Binder mutations at the strand and helix interface of a PqqD family peptide chaperone

Target, HPr-rel-A system PqqD family peptide chaperone from Oxalobacteraceae (possibly one domain of it): MSKPMIWHIISPLSLHMRVWGNEAVAYDALSGNTHLLSLAAAQVLAKIREAPAHAASLAQVLTDLAPGESIDESHAKLEAILAELAGIFLITPAAP
Starting minibinder, 84 residues: MRLRIYVEKLDDEGNYLFTIRSGDTIVHESRITLVSLDDPEDLARALLRGLRFVLSVRGYPDVPYEIEADDDFDFDLEDLEEDD

Predicted complex (target, then binder):
Amino acid sequence: MSKPMIWHIISPLSLHMRVWGNEAVAYDALSGNTHLLSLAAAQVLAKIREAPAHAASLAQVLTDLAPGESIDESHAKLEAILAELAGIFLITPAAP
Amino acid sequence: MRLRIYVEKLDDEGNYLFTIRSGDTIVHESRITLVSLDDPEDLARALLRGLRFVLSVRGYPDVPYEIEADDDFDFDLEDLEEDD
């Protein structure tokens, strides 16, 4: 279970992203790295890019993408996505 | 100006390298990774979309380019350019 409350983009001015259908790309101009994302990961990242966000609001993004899933399923997917995005240095948790 | 782009598979873990050249000068290298994208139905199209986006961000949105990939790729990136 994650302890961080609020997620934010590590370097918002260097992050570029675009969505096509059910795929997306994120390009980090500081590192030069490019990441091909699932739609779910892209929508989570985009929500954080709009404003720092709690896990609950991010889980709602996933629920809206797959309305047949329970909120518990959405939270499990979200934890995996957040771990991946943090592991490639796009997002980080911060204290409230 | 015309760019030459070589796509190289770095490992079996979903890591790729695009080397972008103008003449003999490398103008950009981009490591491309897959994130929460377990089995892209069309990896070639996904890679090309990512490349085109990177080119646009770096100031080359309308610059013509040629793509070369090694023979072990499952796709032909050059065929994707003919119908745009």
């Amino acid at each position: 279970m994650s302890k961080p409350m609020i997620w934010h983009i590590i370097s918002p001015l260097s992050l570029h992203m675009r969505v096509w259908g059910n795929e997306a790309v994120a390009y980090d101009a500081l590192s030069g790295n490019t990441h091909l994302l699932s739609l779910a990961a892209a929508q989570v990242l985009a929500k954080i890019r709009e404003a720092p966000a709690h896990a609950a609001s991010l889980a709602q993004v996933l629920t809206d993408l797959a309305p047949g899933e329970s909120i518990d399923e959405s939270h499990a997917k979200l934890e995996a996505i957040l771990a991946e995005l943090a592991g490639i240095f796009l997002i980080t948790p911060a204290a409230p | 100006m015309r760019l030459r782009i070589y796509v190289e598979k770095l490992d079996d873990e979903g890591n790729y390298l695009f080397t972008i050249r103008s003449g003999d000068t490398i103008v950009h290298e981009s490591r491309i990774t897959l994130v929460s994208l377990d089995d892209p139905e069309d990896l070639a199209r996904a890679l090309l979309r990512g490349l085109r986006f990177v080119l646009s961000v770096r100031g080359y949105p309308d610059v013509p380019y040629e793509i070369e990939a090694d023979d072990d790729f499952d796709f032909d990136l050059e065929d994707l350019e003919e119908d745009d």

Structures and binding effects here are all computed, not measured, and any of them could be mistaken. Residues of the target are always labelled as such; all others belong to the binder.

The site centers on the target strand running from G32 to L37, with S38 just beyond it. Neighboring strands contribute target H16, M17, R18, W20, E23, V25 and Y27, and target helices contribute K77, I81, E84, L85 and I88. It is largely nonpolar, with charges at its margins. The binder's third strand pairs with the target strand through backbone hydrogen bonds from R31, T33 and V35. Its first helix places L47 on target L36, R49 beside target W20 and E23, and F53, V54, V57 and R58 around target Y27. Each design below is compared with the parent sequence, meaning the best design so far.

The first design carries L34R, L47D and R58P. In the parent sequence, L34 and L47 pack on target L36, while R58 hydrogen-bonds to target Y27 and packs against it. The design comes out far behind in the prediction, and the parent sequence is kept. The model gives no reliable placement for the new side chains. A likely reason is that two charged residues replace leucines that sit on a nonpolar target side chain.

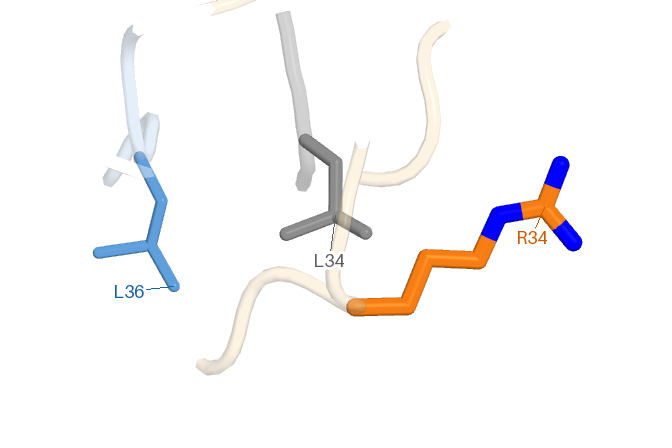
Close-up of L34R, laid onto the earlier design's pose, near target L36, with the old side chain gray, the new one orange and the target blue. Only one of the repeated predictions is pictured each time, with dashes for its possible hydrogen bonds; some don't hold up in repeat predictions, and the text doesn't count them.

The next design combines H28N, I32L and L37F. H28 packs on target Y27, I32 on target T34 and L36, and L37 on target L36, L37 and S38. Predicted binding is weaker, so none of the three is carried forward. Without a dependable modelled pose, the contacts cannot show which mutation is responsible.

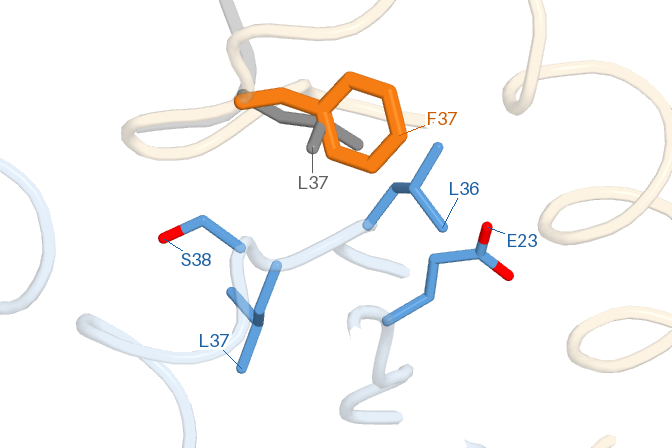
Close-up of L37F with target E23, L36, L37 and S38.

R31T, T33Q and V35E all fall on the pairing strand. R31 and T33 share backbone hydrogen bonds with the target strand, T33 also bonds to target H35, and V35 packs on target L37 and I88. The mutations are predicted to be strongly harmful, and the parent sequence stands. The new contacts cannot be modelled with confidence, but a charged glutamate probably suits the nonpolar surroundings of V35 poorly.

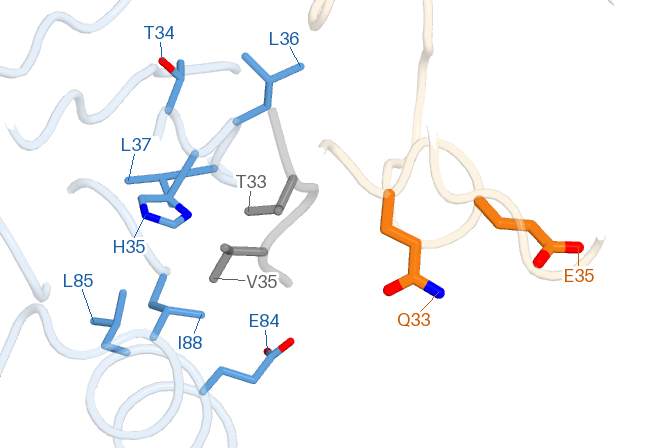
Close-up of V35E and T33Q, laid onto the earlier design's pose, with target T34, H35, L36, L37, E84, L85 and I88.

L34V, L47M and V54T come next. L34 and L47 pack on target L36, and V54 packs on target Y27 and T34. The modelled interface improves greatly, and all three mutations enter the parent sequence. M47 still packs on target L36, V34 hardly reaches it, and T54 keeps target Y27 while gaining a hydrogen bond to target T34. Elsewhere, H28 leaves target Y27 and bonds to the backbone of target G32. The added polar contact at T54 may contribute, but the three effects are not separated.

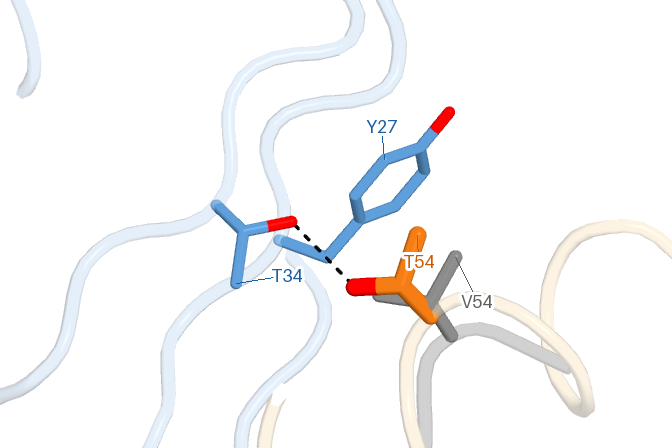
Close-up of V54T with target Y27 and T34.

S30A and S36D are then made together. S30 hydrogen-bonds to the backbone of target G32, and S36 bonds to target E84. This design comes out ahead in the prediction, and both mutations are retained. A30 gives up its hydrogen bond but packs on target G32 and N33. D36 bonds to target S38 through both side chain and backbone, and its backbone also bonds to target E84. The extra polar contacts at D36 plausibly outweigh the one lost at position 30.

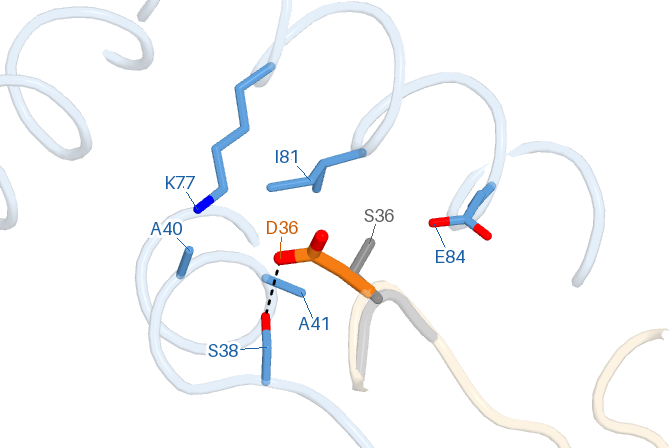
Close-up of S36D with target S38, A40, A41, K77, I81 and E84.

A30K, T33D and G50A follow. A30 packs on target G32 and N33, T33 pairs with target T34 and L36 and bonds to target H35, and G50 makes only marginal contacts. Binding is predicted to be much weaker, and the parent sequence is unchanged. D33 keeps its bond to target H35 but loses the backbone pairing with target T34, and the contacts of H28 with target G32 vanish. Charge introduced at two strand positions may disturb the pairing, though G50A cannot be excluded as a contributor.

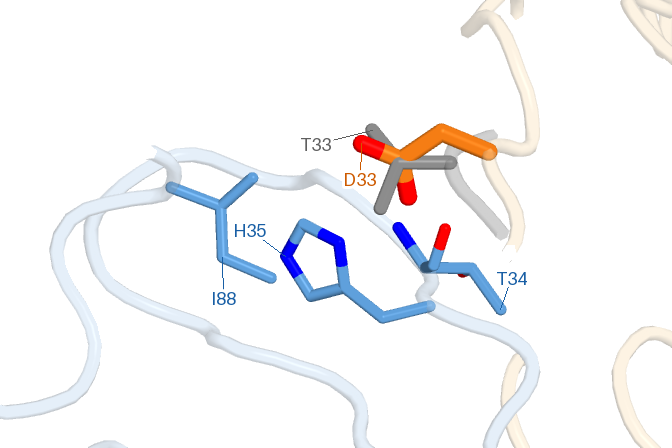
Close-up of T33D with target T34, H35 and I88.

H28Q is tested with F53L. H28 bonds to the backbone of target G32, while F53 packs broadly on target H16, M17, R18, V25 and Y27. The modelled interface deteriorates sharply; neither mutation is adopted. Q28 has no lasting contact with the target, and L53 no longer reaches target H16 or M17. Leucine's smaller, non-aromatic side chain probably fills this pocket less well, although the loss at position 28 may matter too.

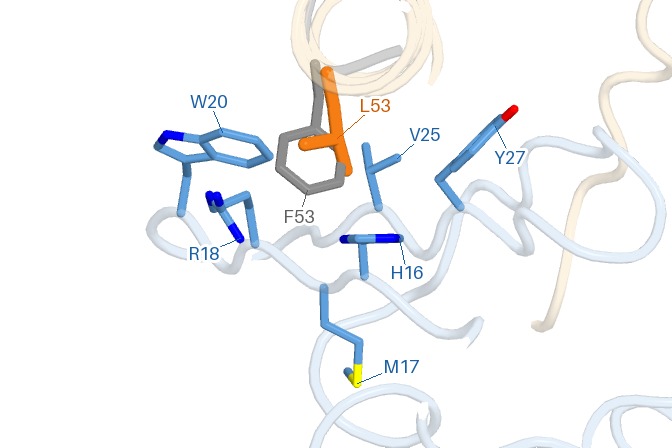
Close-up of F53L with target H16, M17, R18, W20, V25 and Y27.

Four mutations are combined in V34T, L37F, D42E and L43G. V34 and L43 lightly touch target L36, L37 packs on target L36, L37 and S38, and D42 lies near the like charge of target E23. The set is predicted to impair binding severely, leaving the parent sequence in place. F37 loses target S38, E42 keeps the like-charge proximity, and R45 loses its salt bridge with target E23. Glycine at position 43 may also loosen the helix, but no single cause is isolated.

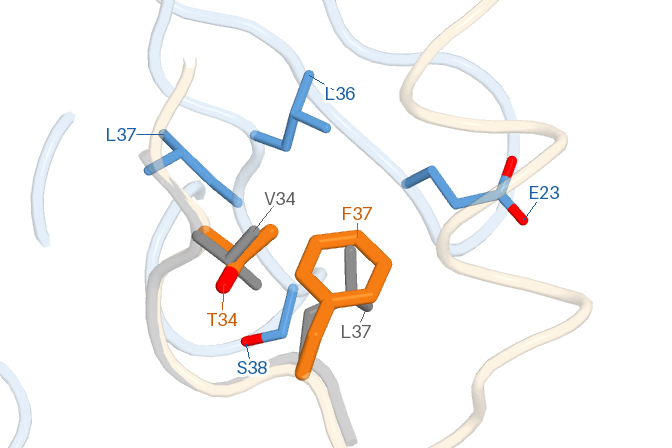
Close-up of L37F and V34T with target E23, L36, L37 and S38.

L37R, D42Y and V57I change one loop residue and two helix residues. L37 packs on target L36, L37 and S38, D42 sits near target E23, and V57 packs on target H16 and Y27. Together they are predicted to be roughly neutral, and the parent sequence is not replaced. R37 forms a salt bridge with target E23 but gives up target L36, Y42 scarcely meets target E23, and I57 preserves both contacts of V57. The charge pairing may offset the nonpolar contact lost at position 37.

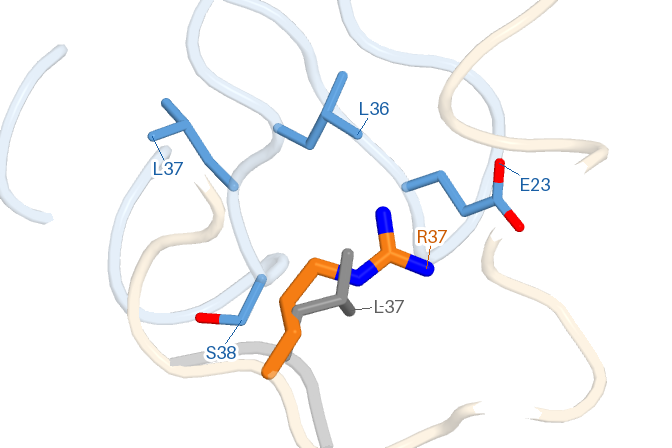
Close-up of L37R with target E23, L36, L37 and S38.

In A30V, L37M and M47I, one nonpolar side chain replaces another each time. A30 packs on target G32 and N33, L37 on target L36, L37 and S38, and M47 on target L36. The design falls far behind in the prediction, and its mutations are dropped. M37 and I47 keep most of their packing, but V30 has only slight contact with target G32 and T34, and H28 and R31 lose hydrogen bonds to target G32 and N33. The bulkier valine may fit poorly beside the target strand.

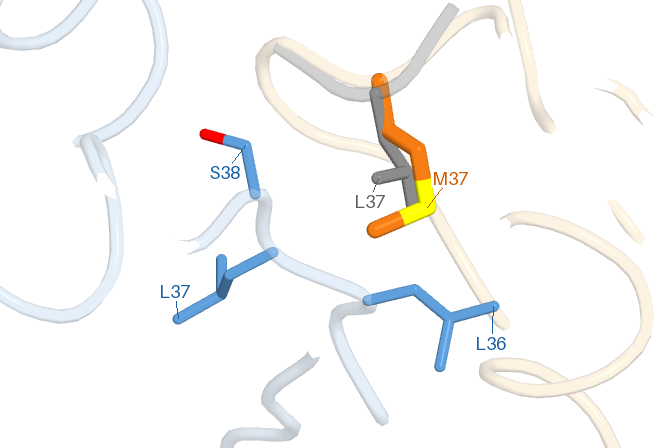
Close-up of L37M with target L36, L37 and S38.

D42Q is joined by F75L and E82N. D42 is close to target E23, a like charge, whereas F75 and E82 have no steady target contact. Predicted binding is stronger, and the three mutations join the parent sequence. Q42 hydrogen-bonds to target E23 and to the backbone of target N22, while positions 75 and 82 remain off the interface. Replacing a like charge with a neutral polar group is a plausible source of the gain.

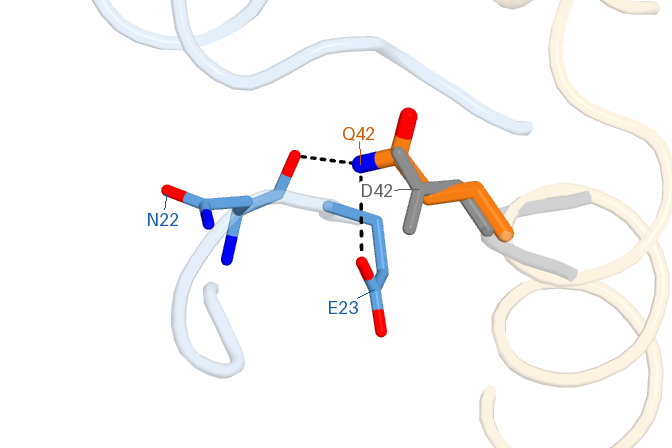
Close-up of D42Q with target N22 and E23.

H28N, T33H and F53T alter two strand residues and the helix phenylalanine. H28 bonds to the backbone of target G32, T33 pairs with target T34 and L36 and bonds to target H35, and F53 covers six target residues from H16 to Y27. The combination is predicted to be very harmful, so the parent sequence persists. H33 keeps the backbone pairing, but N28 lacks a steady contact and T53 retains only target V25. The loss of a large aromatic surface at position 53 is a likely contributor.

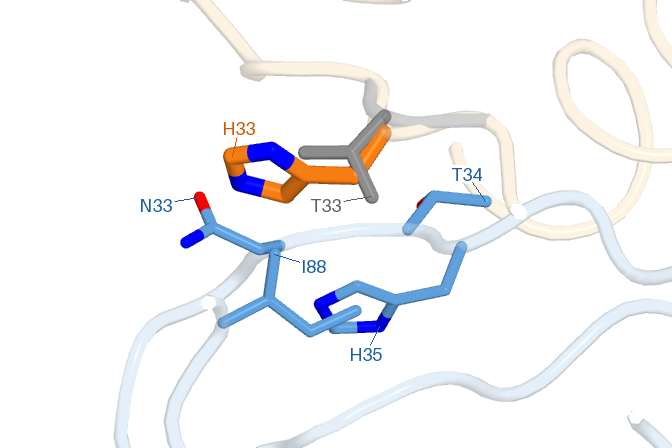
Close-up of T33H with target N33, T34, H35 and I88.

L17R, A46T, D79P and D84Q involve one interface residue, A46, which packs on target E23 and L36. The other three positions have no steady target contact. The design is predicted to improve binding, and all four mutations are carried forward. T46 keeps target L36 but not E23, R49 now also packs on target E23, and Q42 loses its hydrogen bond to that residue. These small exchanges do not clearly explain the gain.

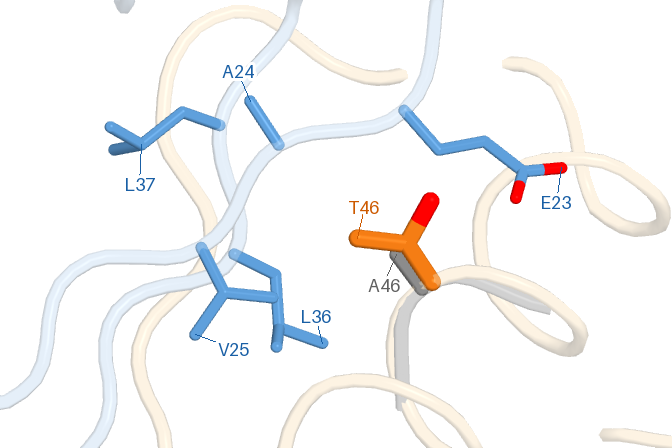
Close-up of A46T with target E23, A24, V25, L36 and L37.

T33I and R49I each replace a polar side chain with isoleucine. T33 bonds to target H35 and packs on it and on target I88; R49 packs on target W20 and E23 and forms a salt bridge with target E23. The prediction shows essentially no change, and the parent sequence is retained. I33 keeps the strand pairing and packs on target N33, H35 and I88, while I49 keeps its packing without the salt bridge. Retained nonpolar contact may compensate for the lost polar bonds.

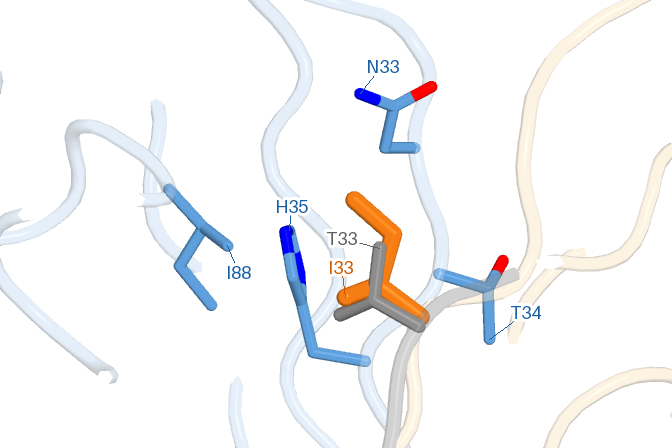
Close-up of T33I with target N33, T34, H35 and I88.

A30S, D36S and Q42D restore the starting residues at three positions. A30 packs on target G32 and N33, D36 bonds to target S38 and E84 and forms a salt bridge with target K77, and Q42 bonds to the backbone of target N22. The modelled interface deteriorates markedly, and the parent sequence remains. S30 gains hydrogen bonds to target G32 and T34, but S36 keeps only one to target E84 and D42 has no steady contact. Losing the charge pairing with target K77 probably hurts, though the three changes are not separated.

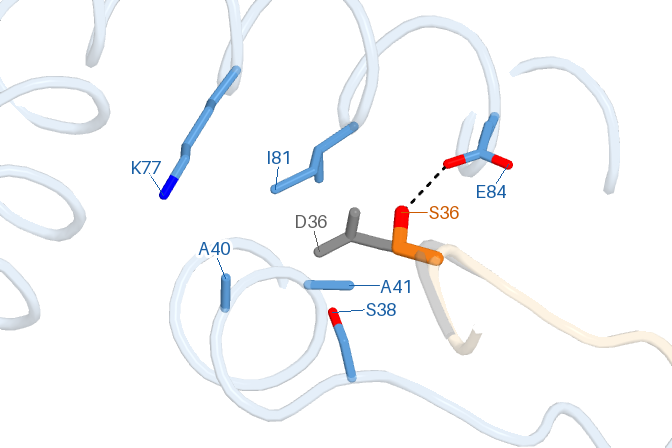
Close-up of D36S with target S38, A40, A41, K77, I81 and E84.

Q42L and T46F make the helix more nonpolar. Q42 bonds to the backbone of target N22, and T46 packs on target L36. Predicted binding is far weaker, and neither mutation is kept. L42 has no steady contact; F46 packs on target E23, L36 and L37, but L37 and L43 lose some of their own packing. The larger phenylalanine may displace these neighbors.

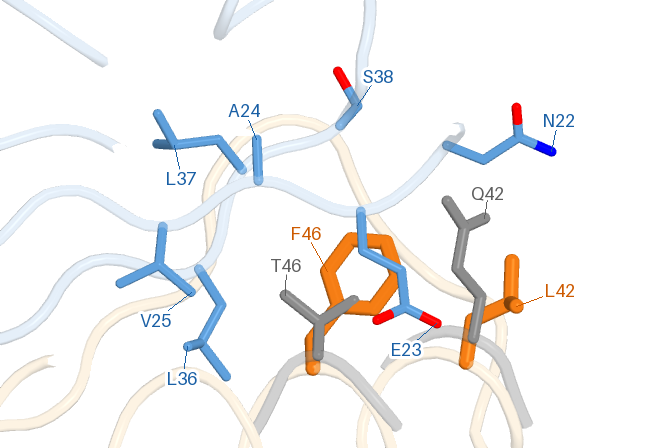
Close-up of T46F and Q42L with target N22, E23, A24, V25, L36, L37 and S38.

F18H, Q42M and R58I are the next set. F18 only grazes target G32 and T34, Q42 bonds to the backbone of target N22, and R58 bonds to target Y27 and packs on it. Jointly they are predicted to be harmless but bring no gain, so the parent sequence is unchanged. M42 packs on target E23, and I58 still packs on target Y27 without the hydrogen bond. Preserved packing may explain the tolerance.

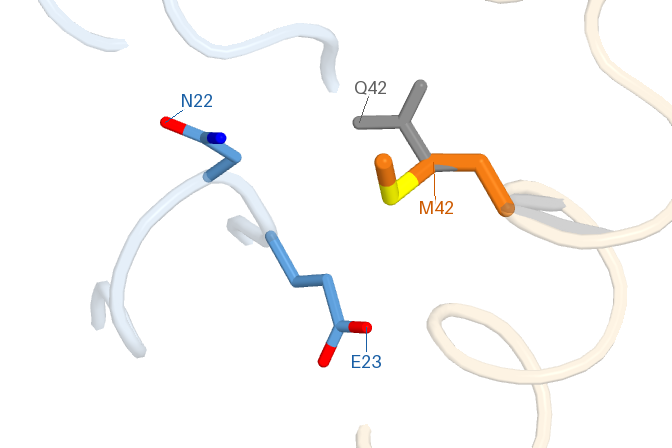
Close-up of Q42M with target N22 and E23.

I32V, R49E and F53N follow. I32 packs on target L36, R49 forms a salt bridge with target E23, and F53 packs on target H16, M17, R18, W20, V25 and Y27. The design comes out behind in the prediction and is set aside. V32 keeps target L36, E49 places a like charge near target E23, and N53 has only a hydrogen bond to target R18. Lost aromatic packing and charge repulsion both plausibly contribute.

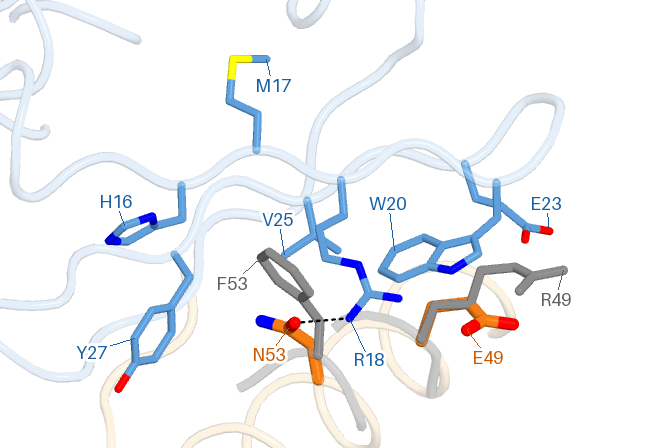
Close-up of F53N and R49E with target H16, M17, R18, W20, E23, V25 and Y27.

I32V returns with D36E. I32 packs on target L36, while D36 bonds to target S38 and E84 and pairs with target K77. Binding is predicted to be impaired, and the parent sequence is kept. V32 again holds target L36; E36 keeps its side-chain bond to target S38 but loses the backbone bonds and the salt bridge. Glutamate has the same charge but is longer, which may suit this spot less well.

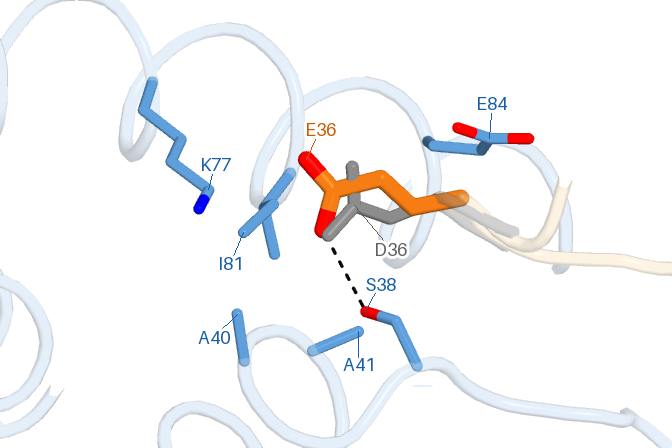
Close-up of D36E with target S38, A40, A41, K77, I81 and E84.

The best design overall is the one that adds L17R, A46T, D79P and D84Q to the earlier gains, and it is predicted to bind far better than the starting sequence: MRLRIYVEKLDDEGNYRFTIRSGDTIVHEARITVVDLDDPEQLARTMLRGLRFTLSVRGYPDVPYEIEADDDFDLDLEPLENDQ

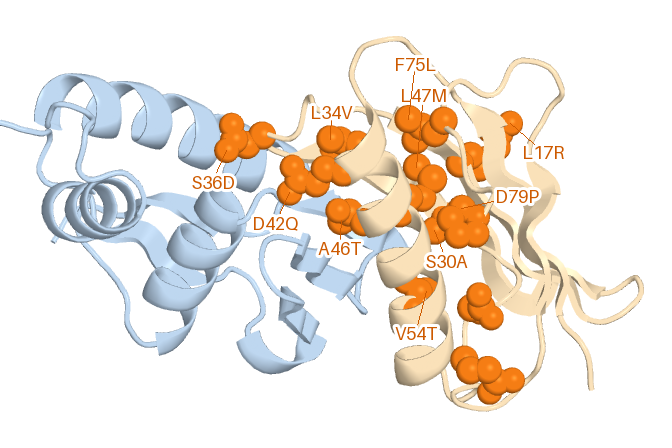
The whole final complex, with the target pale blue, the binder pale orange and the side chains that differ from the start shown as orange spheres.

The predictions favor a binder whose strand pairs with target T34, L36 and S38 through R31, T33 and V35. Position 33 appears to accept threonine or isoleucine, while designs with glutamine, aspartate or histidine there fare worse. Small A30 is favored beside target G32, and H28 is worth keeping for its bond to that residue's backbone. At position 36, aspartate suits target S38 and K77; both serine and glutamate appear in weaker designs.

On the helix, a large aromatic at position 53 is the most consistent preference: leucine, threonine and asparagine all occur in losing designs. M47 suits target L36, T54 serves target Y27 and T34, and R49 offers a charge partner for target E23, although isoleucine is tolerated there in combination. Near that same glutamate, neutral Q42 looks better than an acid. What to avoid is charge against the nonpolar patch around target L36 and L37, added acids near target E23, and bulk at positions 30 and 46. Most of these mutations were made in groups, so each preference is a guide rather than an isolated effect.